Client: One arginine of my target, the DUF4314 domain-containing protein, has three side chains of my minibinder gathered around it.

The target is: MSVVRVPYLPGRPIRVGTVLTQEGELYLVRWDDGAEEEIKPGEYELLAPRDSLRFASFVDAEAVRADFEADPLGIVLRVLGENGTPMTRGQIATYLVDLGVERKRFAAKWRKVQTALASTDGVTVSGEATDLAFAWDGELAVEPVAVAEES

The starting binder is: QSILERMRELRANASLFSAAYLRVERRLLLRRVQRIVPRAFAGSGDEEAMEAVLIPLEEFINEFFDALQ

Co-folded model of the target and the binder:
């Protein structure tokens, strides 16, 4: 688990570190510059895996937008995997907007993505016909156990 | 503090903040409208009507922050 701290003042870099231990709301962090600090994360500290879209959106938002345009299905699958619970189209859209993708750009891609999701291994569909929810077990599938339970 | 009060405060002090800080502030304001607007439509179930309101509000917030940076 990594942490990103956003600077207040101009000209200061984003600070990135690794969570060493957690004790309640307190996190012991080893910053990439070598310093150690106990923090209580607020709105200006993001706790996220270093390979997540959440992390990428803080350190390189333009790359996330570009990746979405190049591979919208792949990005939506990563959204589903990071969320960990089923998501409707509207919830996926809101997640992507939070990452920096424009809602109208998602809307333009959705029909093709929805069709591809229906034929993607590990995707499950639930909910009502007028408000389908999608889940993807690909994050669980990278671990070699329990993937046989996907339908 | 209202969304408009916060936006005025950010505009007045924009040069005091890093670009990354303003990206967090953008995200926080977007999340506020994303909570408020669907609640106002909760009884109708009309997602298209809800999004017709939500999209322009998100664009307004995005344009506001683009102008600061």
């Amino acid at each position: 688990m990594s942490v990103v701290r956003v600077p207040y003042l101009p000209g200061r870099p984003i600070r990135v570190g690794t969570v060493l231990t957690q004790e309640g709301e307190l996190y012991l962090v080893r910053w990439d510059d070598g310093a150690e600090e106990e923090i209580k994360p607020g709105e200006y500290e993001l706790l996220a895996p270093r390979d997540s879209l959440r992390f990428a959106s803080f350190v390189d938002a333009e790359a996330v937008r570009a990746d979405f345009e190049a591979d919208p299905l792949g990005i939506v699958l990563r959204v589903l995997g990071e969320n960990g619970t089923p998501m409707t189209r509207g919830q996926i859209a809101t997640y992507l907007v939070d990452l920096g993708v424009e809602r109208k750009r998602f809307a333009a891609k959705w029909r093709k993505v929805q069709t591809a999701l229906a034929s993607t291994d590990g995707v499950t569909v639930s909910g009502e016909a007028t408000d389908l929810a999608f889940a993807w077990d690909g994050e669980l599938a990278v671990e070699p156990v329990a993937v046989a339970e996907e339908s | 503090q209202s969304i408009l009060e916060r936006m005025r405060e950010l505009r007045a002090n924009a040069s005091l903040f890093s670009a990354a800080y303003l990206r967090v502030e953008r995200r926080l304001l977007l999340r506020r409208v994303q909570r408020i607007v669907p609640r106002a439509f909760a009884g109708s179930g009309d997602e298209e009507a809800m999004e017709a309101v939500l999209i322009p509000l998100e664009e307004f917030i995005n344009e506001f922050f683009d102008a600061l940076q």

Consultant: That is the target's R103, met by binder L54, I55 and E58 on helix 3. All structures and binding outcomes here are computed, not measured. Each step mutates the incumbent, the best binder so far, and only improvements carry forward.

Client: Binder loop residue S18 hydrogen-bonds to the target's P7 and Y8 backbone, Y21 on helix 2 meets target Y8 and Y44, and E51 on helix 3 pairs with target R89. True or false: S18Y+Y21V+E51Y weakens binding.

Consultant: True, predicted binding is far weaker. No reliable pose emerges, and the three mutations cannot be separated.

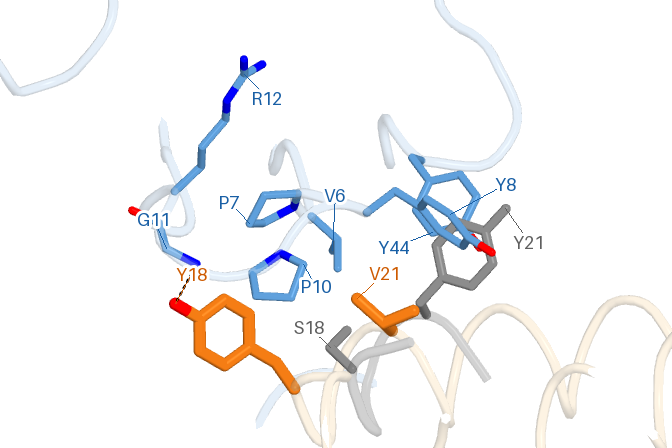
S18Y and Y21V near target P7, Y8 and Y44, with old side chains gray, new ones orange and target residues blue. Throughout, dashed lines are the polar contacts of just the one model drawn; the text goes by what most predictions agree on, which may be fewer bonds.

Client: Binder L16 grazes the target's Y8, L9 and P10, while V24 nestles against its V6, Y44 and F58. True or false: with L16P+V24I, binding falls short of the incumbent's.

Consultant: True, it is predicted to bind far less well. I24 keeps those partners, but binder S18 and Y21 lose hydrogen bonds to target Y8 and Y44. A stiffened loop or added bulk might displace them.

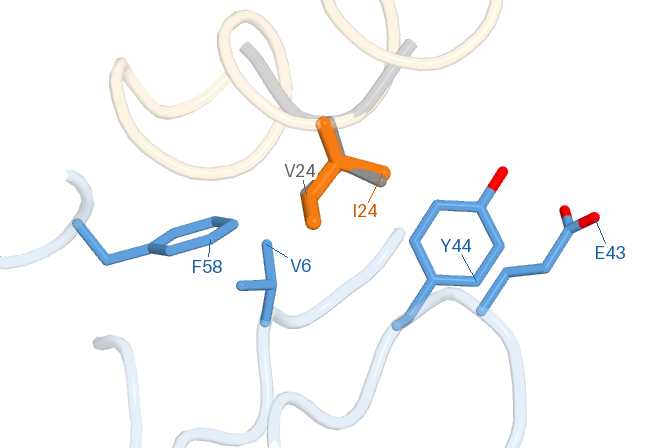
V24I beside target V6, Y44 and F58.

Client: Binder F17 rests on target Y8, and R23 on helix 2 hydrogen-bonds to the backbone of target F58. Were the binder to carry F17M+R23M, how would it fare?

Consultant: Likely better, making this the incumbent. M17 keeps Y8, M23 lies against F58, and binder Y21 gains target P7. Flexible methionines may fit these rings well, though neither earns separate credit.

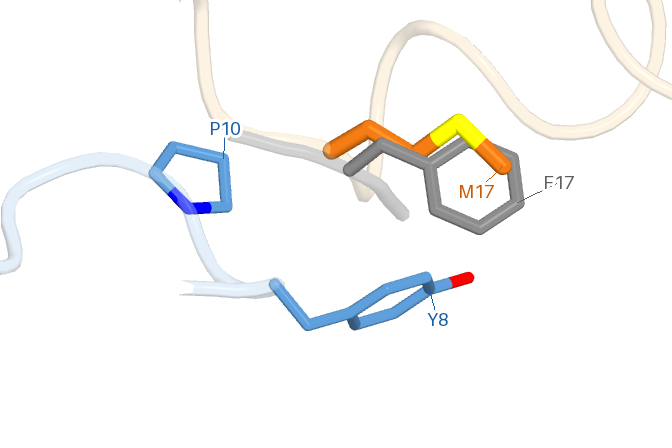
F17M beside target Y8 and P10.

Client: Binder S18 holds the target backbone, and R31 on helix 2 pairs with the target's D98, near its R54. Does S18Y+R31L weaken binding?

Consultant: Yes, greatly, in the prediction, with no dependable pose. Tyrosine may crowd the loop, and leucine cannot form the salt bridge.

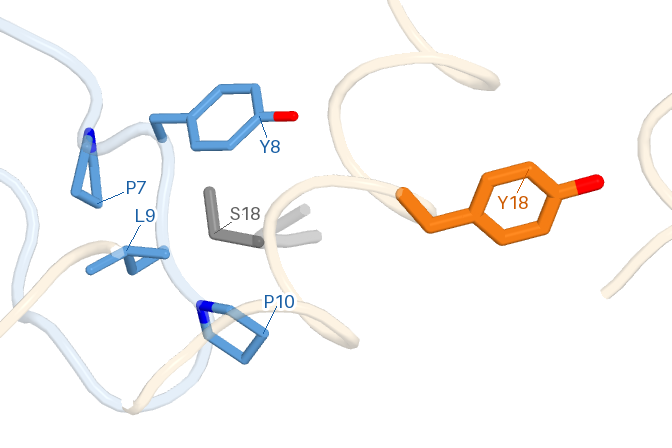
S18Y overlaid on the earlier pose, near target P7 and Y8.

Client: Binder L28 on helix 2 touches target E43, and E47 on helix 3 pairs with target R89. Does L28K+E47L fall short of the incumbent?

Consultant: Yes, it is predicted to bind less well. K28 adds a salt bridge to E43 and a hydrogen bond to target Y44, but L47 hardly reaches R89, which may cost more.

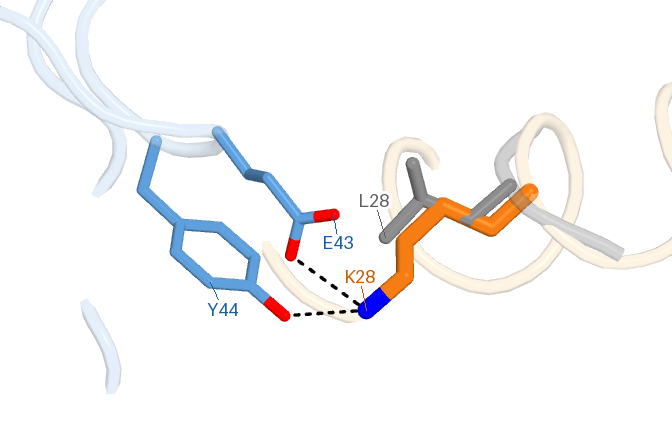
L28K beside target E43 and Y44.

Client: Binder M23 meets target F58, while E47 and E58 pair with target R89 and R103. How would M23S+E47D+E58G fare?

Consultant: Likely far worse, without a settled pose. All three side chains shrink, and glycine may also loosen helix 3.

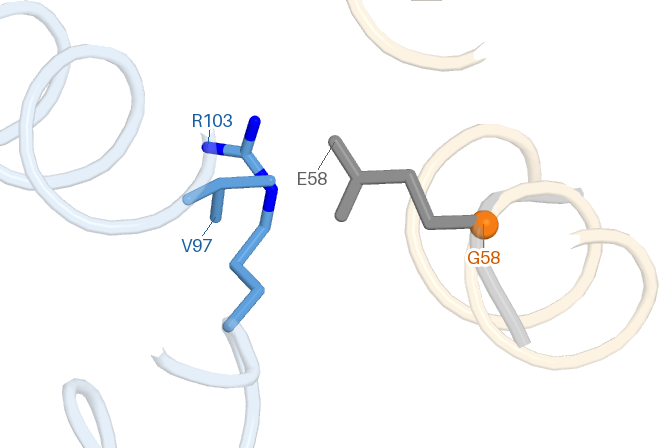
E58G overlaid on the earlier pose, near target V97 and R103.

Client: Binder L54 and E58 press on target R103, and E59 pairs with target K104. True or false: L54N+E58A+E59Y weakens binding.

Consultant: True, predicted binding drops sharply. The placement is uncertain, perhaps because two acids facing a basic patch are gone.

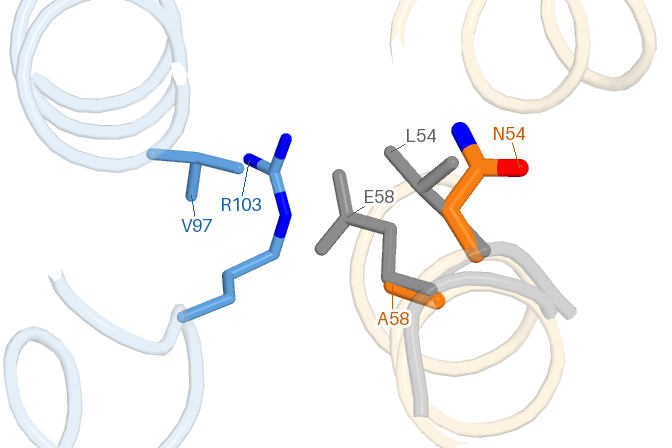
E58A and L54N overlaid on the earlier pose, near target V97 and R103.

Client: Does E47L alone, replacing a partner of target R89, fall short of the incumbent?

Consultant: Yes, it is predicted to bind less well. L47 makes no lasting target contact, so this mutation could account for the decline with L28K+E47L.

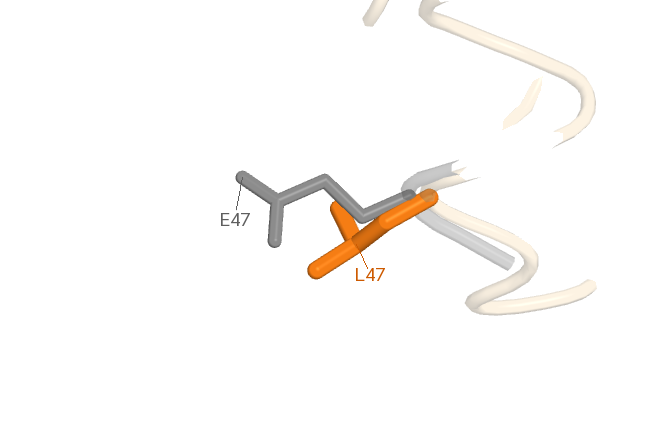
E47L, with the old binder overlaid on the new pose and no target residue near enough to draw.

Client: Binder M17 rests on target Y8, and Q34 on helix 2 meets target T94. How would M17Y+Q34L fare?

Consultant: Likely on par, so the incumbent stays. Y17 still covers Y8, L34 only skims target T94 and R103, and binder Y21 loses target P7, apparently at little net cost.

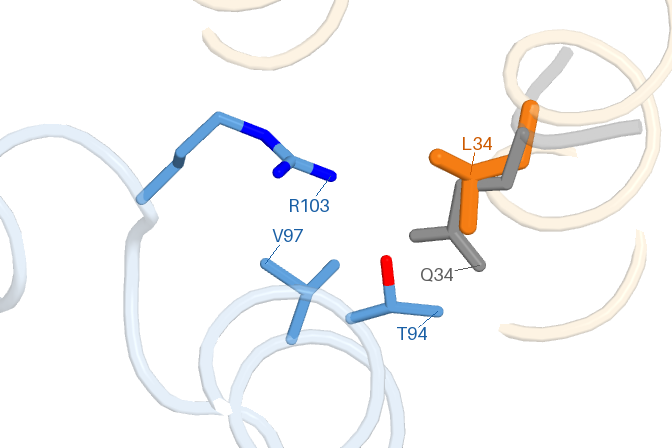
Q34L near target T94, V97 and R103.

Client: Binder L16 grazes the target's Y8 loop, L28 touches its E43, and L30 brushes its V97. True or false: L16Q+L28K+L30K weakens binding.

Consultant: False, predicted binding strengthens, and this becomes the incumbent. Q16 and K30 keep their faint contacts, while K28 just reaches target E149. The contacts don't explain the gain; polar residues may simply suit these peripheral positions.

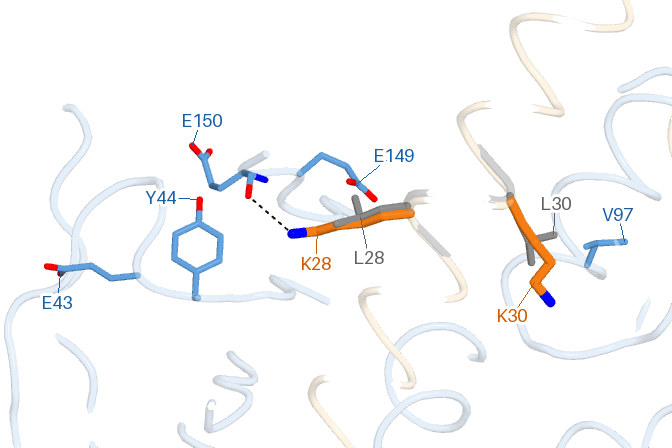
L28K and L30K with target E43, V97 and E149.

Client: Binder M17 meets target Y8, while L54 and E58 hold target R103. Does M17W+L54Y+E58Q fall short of the incumbent?

Consultant: Yes, far short in the prediction, with no trustworthy pose. The lost charge or either large ring could be responsible.

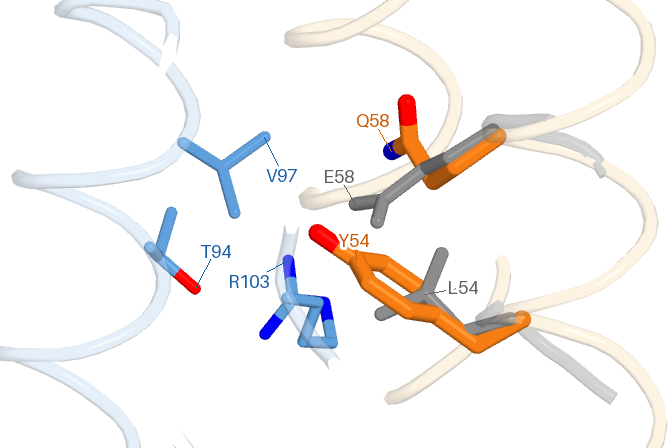
L54Y and E58Q overlaid on the earlier pose, near target V97 and R103.

Client: With binder M17 on target Y8 and K30 brushing target V97, how would M17W+K30F fare?

Consultant: Likely far worse. Both rings lie against those partners, but binder A20 leaves target I14, and binder R27 loses its backbone bond to target S57 and nears the like-charged target R54. The bulk may shift helix 2.

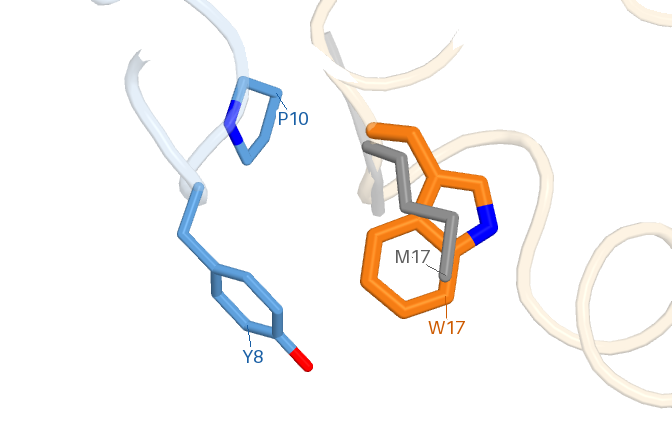
M17W beside target Y8 and P10.

Client: Binder E58 lies along target R103 in a salt bridge. True or false: E58L alone weakens binding.

Consultant: True, predicted binding is far weaker, and no reliable pose remains. Leucine suits a helix but has no charge, suggesting the salt bridge is central.

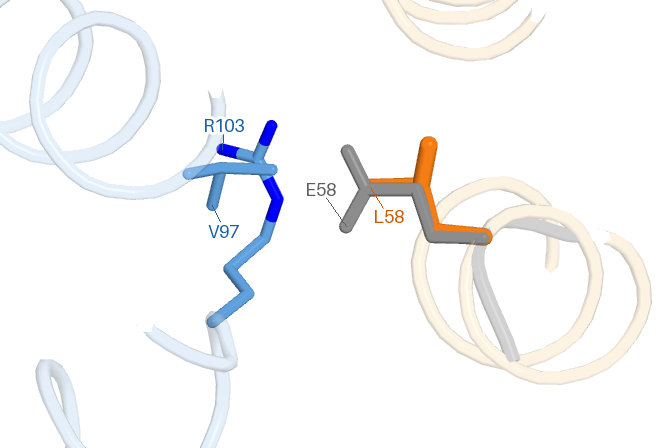
E58L overlaid on the earlier pose, near target V97 and R103.

Client: Binder E47, E58 and E59 pair with target R89, R103 and K104. Does E47A+E58D+E59K fall short of the incumbent?

Consultant: Yes, it is expected to bind far less well, with its placement unresolved. Aspartate may be too short, alanine drops a charge, and lysine may repel K104.

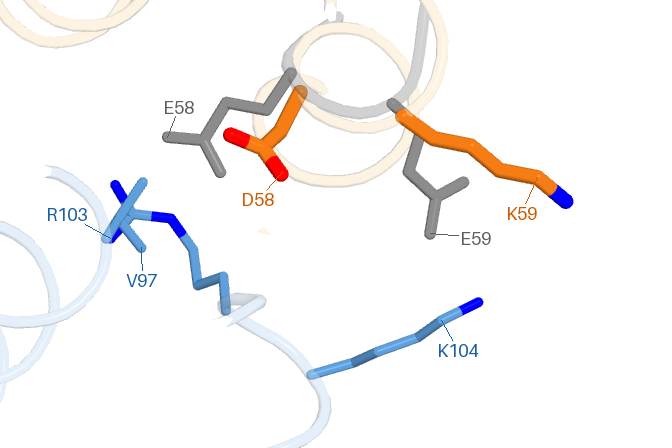
E58D and E59K overlaid on the earlier pose, near target R103 and K104.

Client: Binder R27 on helix 2 hydrogen-bonds to target S57 and the backbones of S57 and D98; binder Q34 meets target T94. How would R27K+Q34H fare?

Consultant: Likely far worse. K27 keeps the D98 bond but loses S57, H34 moves onto target V97 and R103, and R103 switches its salt bridge from binder E58 to E51. Lysine probably cannot reproduce arginine's spread of hydrogen bonds, though H34 may contribute.

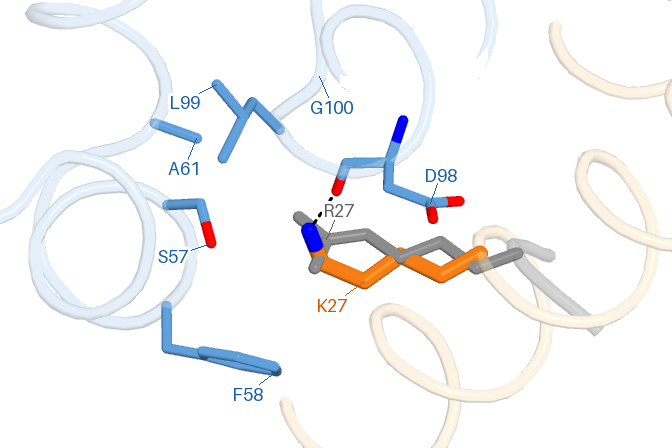
R27K among target S57, F58 and D98.

Client: Binder R27 links target S57 and D98, and L54 leans on target R103. Does R27K+L54Y weaken binding?

Consultant: Yes, predicted binding is weaker. K27 bonds to both partners but misses the S57 backbone. Y54 still touches R103, which again trades binder E58 for E51. Either disturbance could matter.

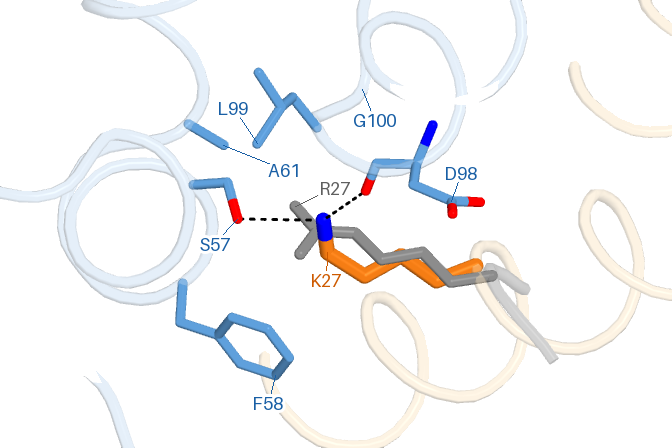
R27K near target S57, D98 and L99.

Client: Binder R27 holds that same site, R31 pairs with target D98 and E149, and I55 touches target R103. Does R27M+R31H+I55A fall short of the incumbent?

Consultant: Yes, by a wide predicted margin. M27 scarcely reaches D98, H31 hydrogen-bonds to it without a salt bridge, and A55 still meets R103. Losing both arginines' polar networks is a plausible cause.

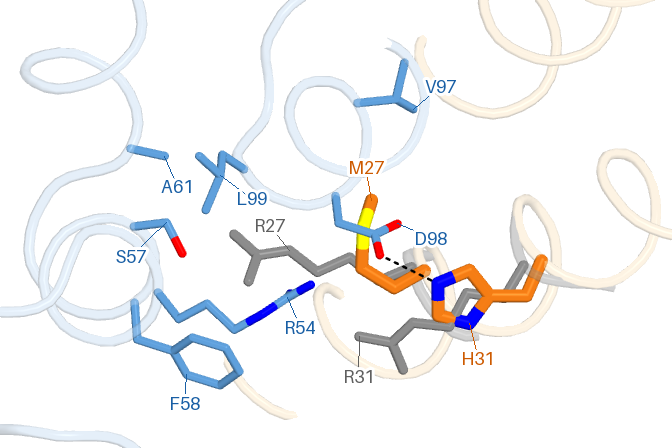
R27M and R31H near target R54, S57 and D98.

Client: Binder M23 lies against target F58. Were the binder to carry M23W, how would it fare?

Consultant: Likely far worse, with no convincing pose. The rigid indole is probably too large for a space that accepts flexible methionine or arginine.

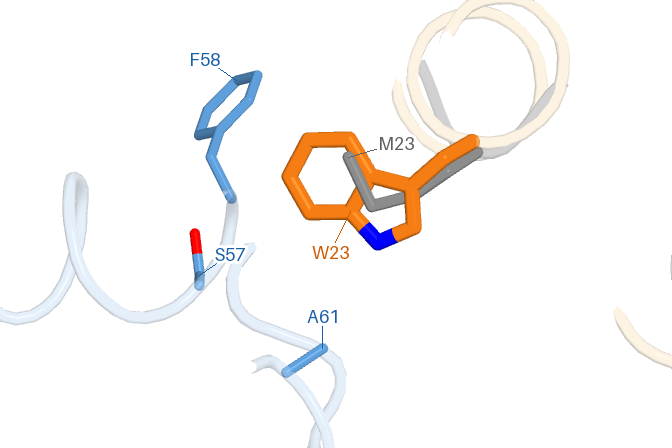
M23W overlaid on the earlier pose, near target S57, F58 and A61.

Client: Binder P38 on helix 2 has no persistent target contact. True or false: P38S weakens binding.

Consultant: False, predicted binding is stronger, and the mutation is kept. S38 has no steady partner either, but binder R27 gains contact and a backbone hydrogen bond with target L99, and binder K28 settles on target E43. Removing proline may let the helix seat better.

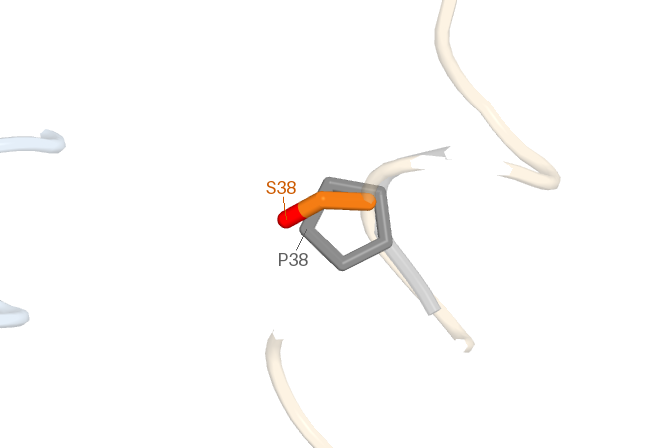
P38S, with no target residue near enough to draw.

Client: Which design comes out best overall?

Consultant: The one carrying L16Q+F17M+R23M+L28K+L30K+P38S, predicted to bind far better than the start, with a confidently modelled interface: QSILERMRELRANASQMSAAYLMVERRKLKRRVQRIVSRAFAGSGDEEAMEAVLIPLEEFINEFFDALQ

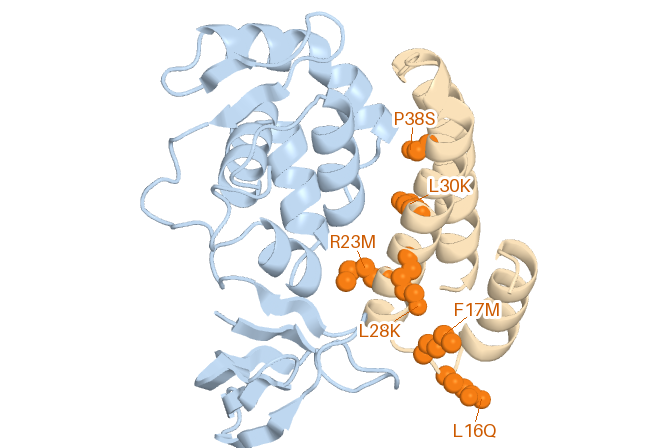
The final complex, with the target pale blue, the binder pale orange and side chains changed from the start as orange spheres.

Client: So what does this target want from a binder?

Consultant: The predictions favor glutamate at binder position 58 against target R103, flanked by aliphatic L54 and I55. They also favor acids facing target R89: E47 beats leucine, although E51 holds that salt bridge in the final model.

On helix 2, they favor flexible methionine at 23 against target F58, and serine over proline at 38. With support only from combined mutations, they favor arginines at 27 and 31 for the target's S57 and D98 region, polar residues at 16, 28 and 30, small S18 along the target's P7 and Y8 backbone, and aromatic Y21 and compact V24 against its Y44.

They disfavor removing acids from helix 3 and placing tryptophan at 23, and, less certainly, crowding or stiffening the binder loop at 16 to 18.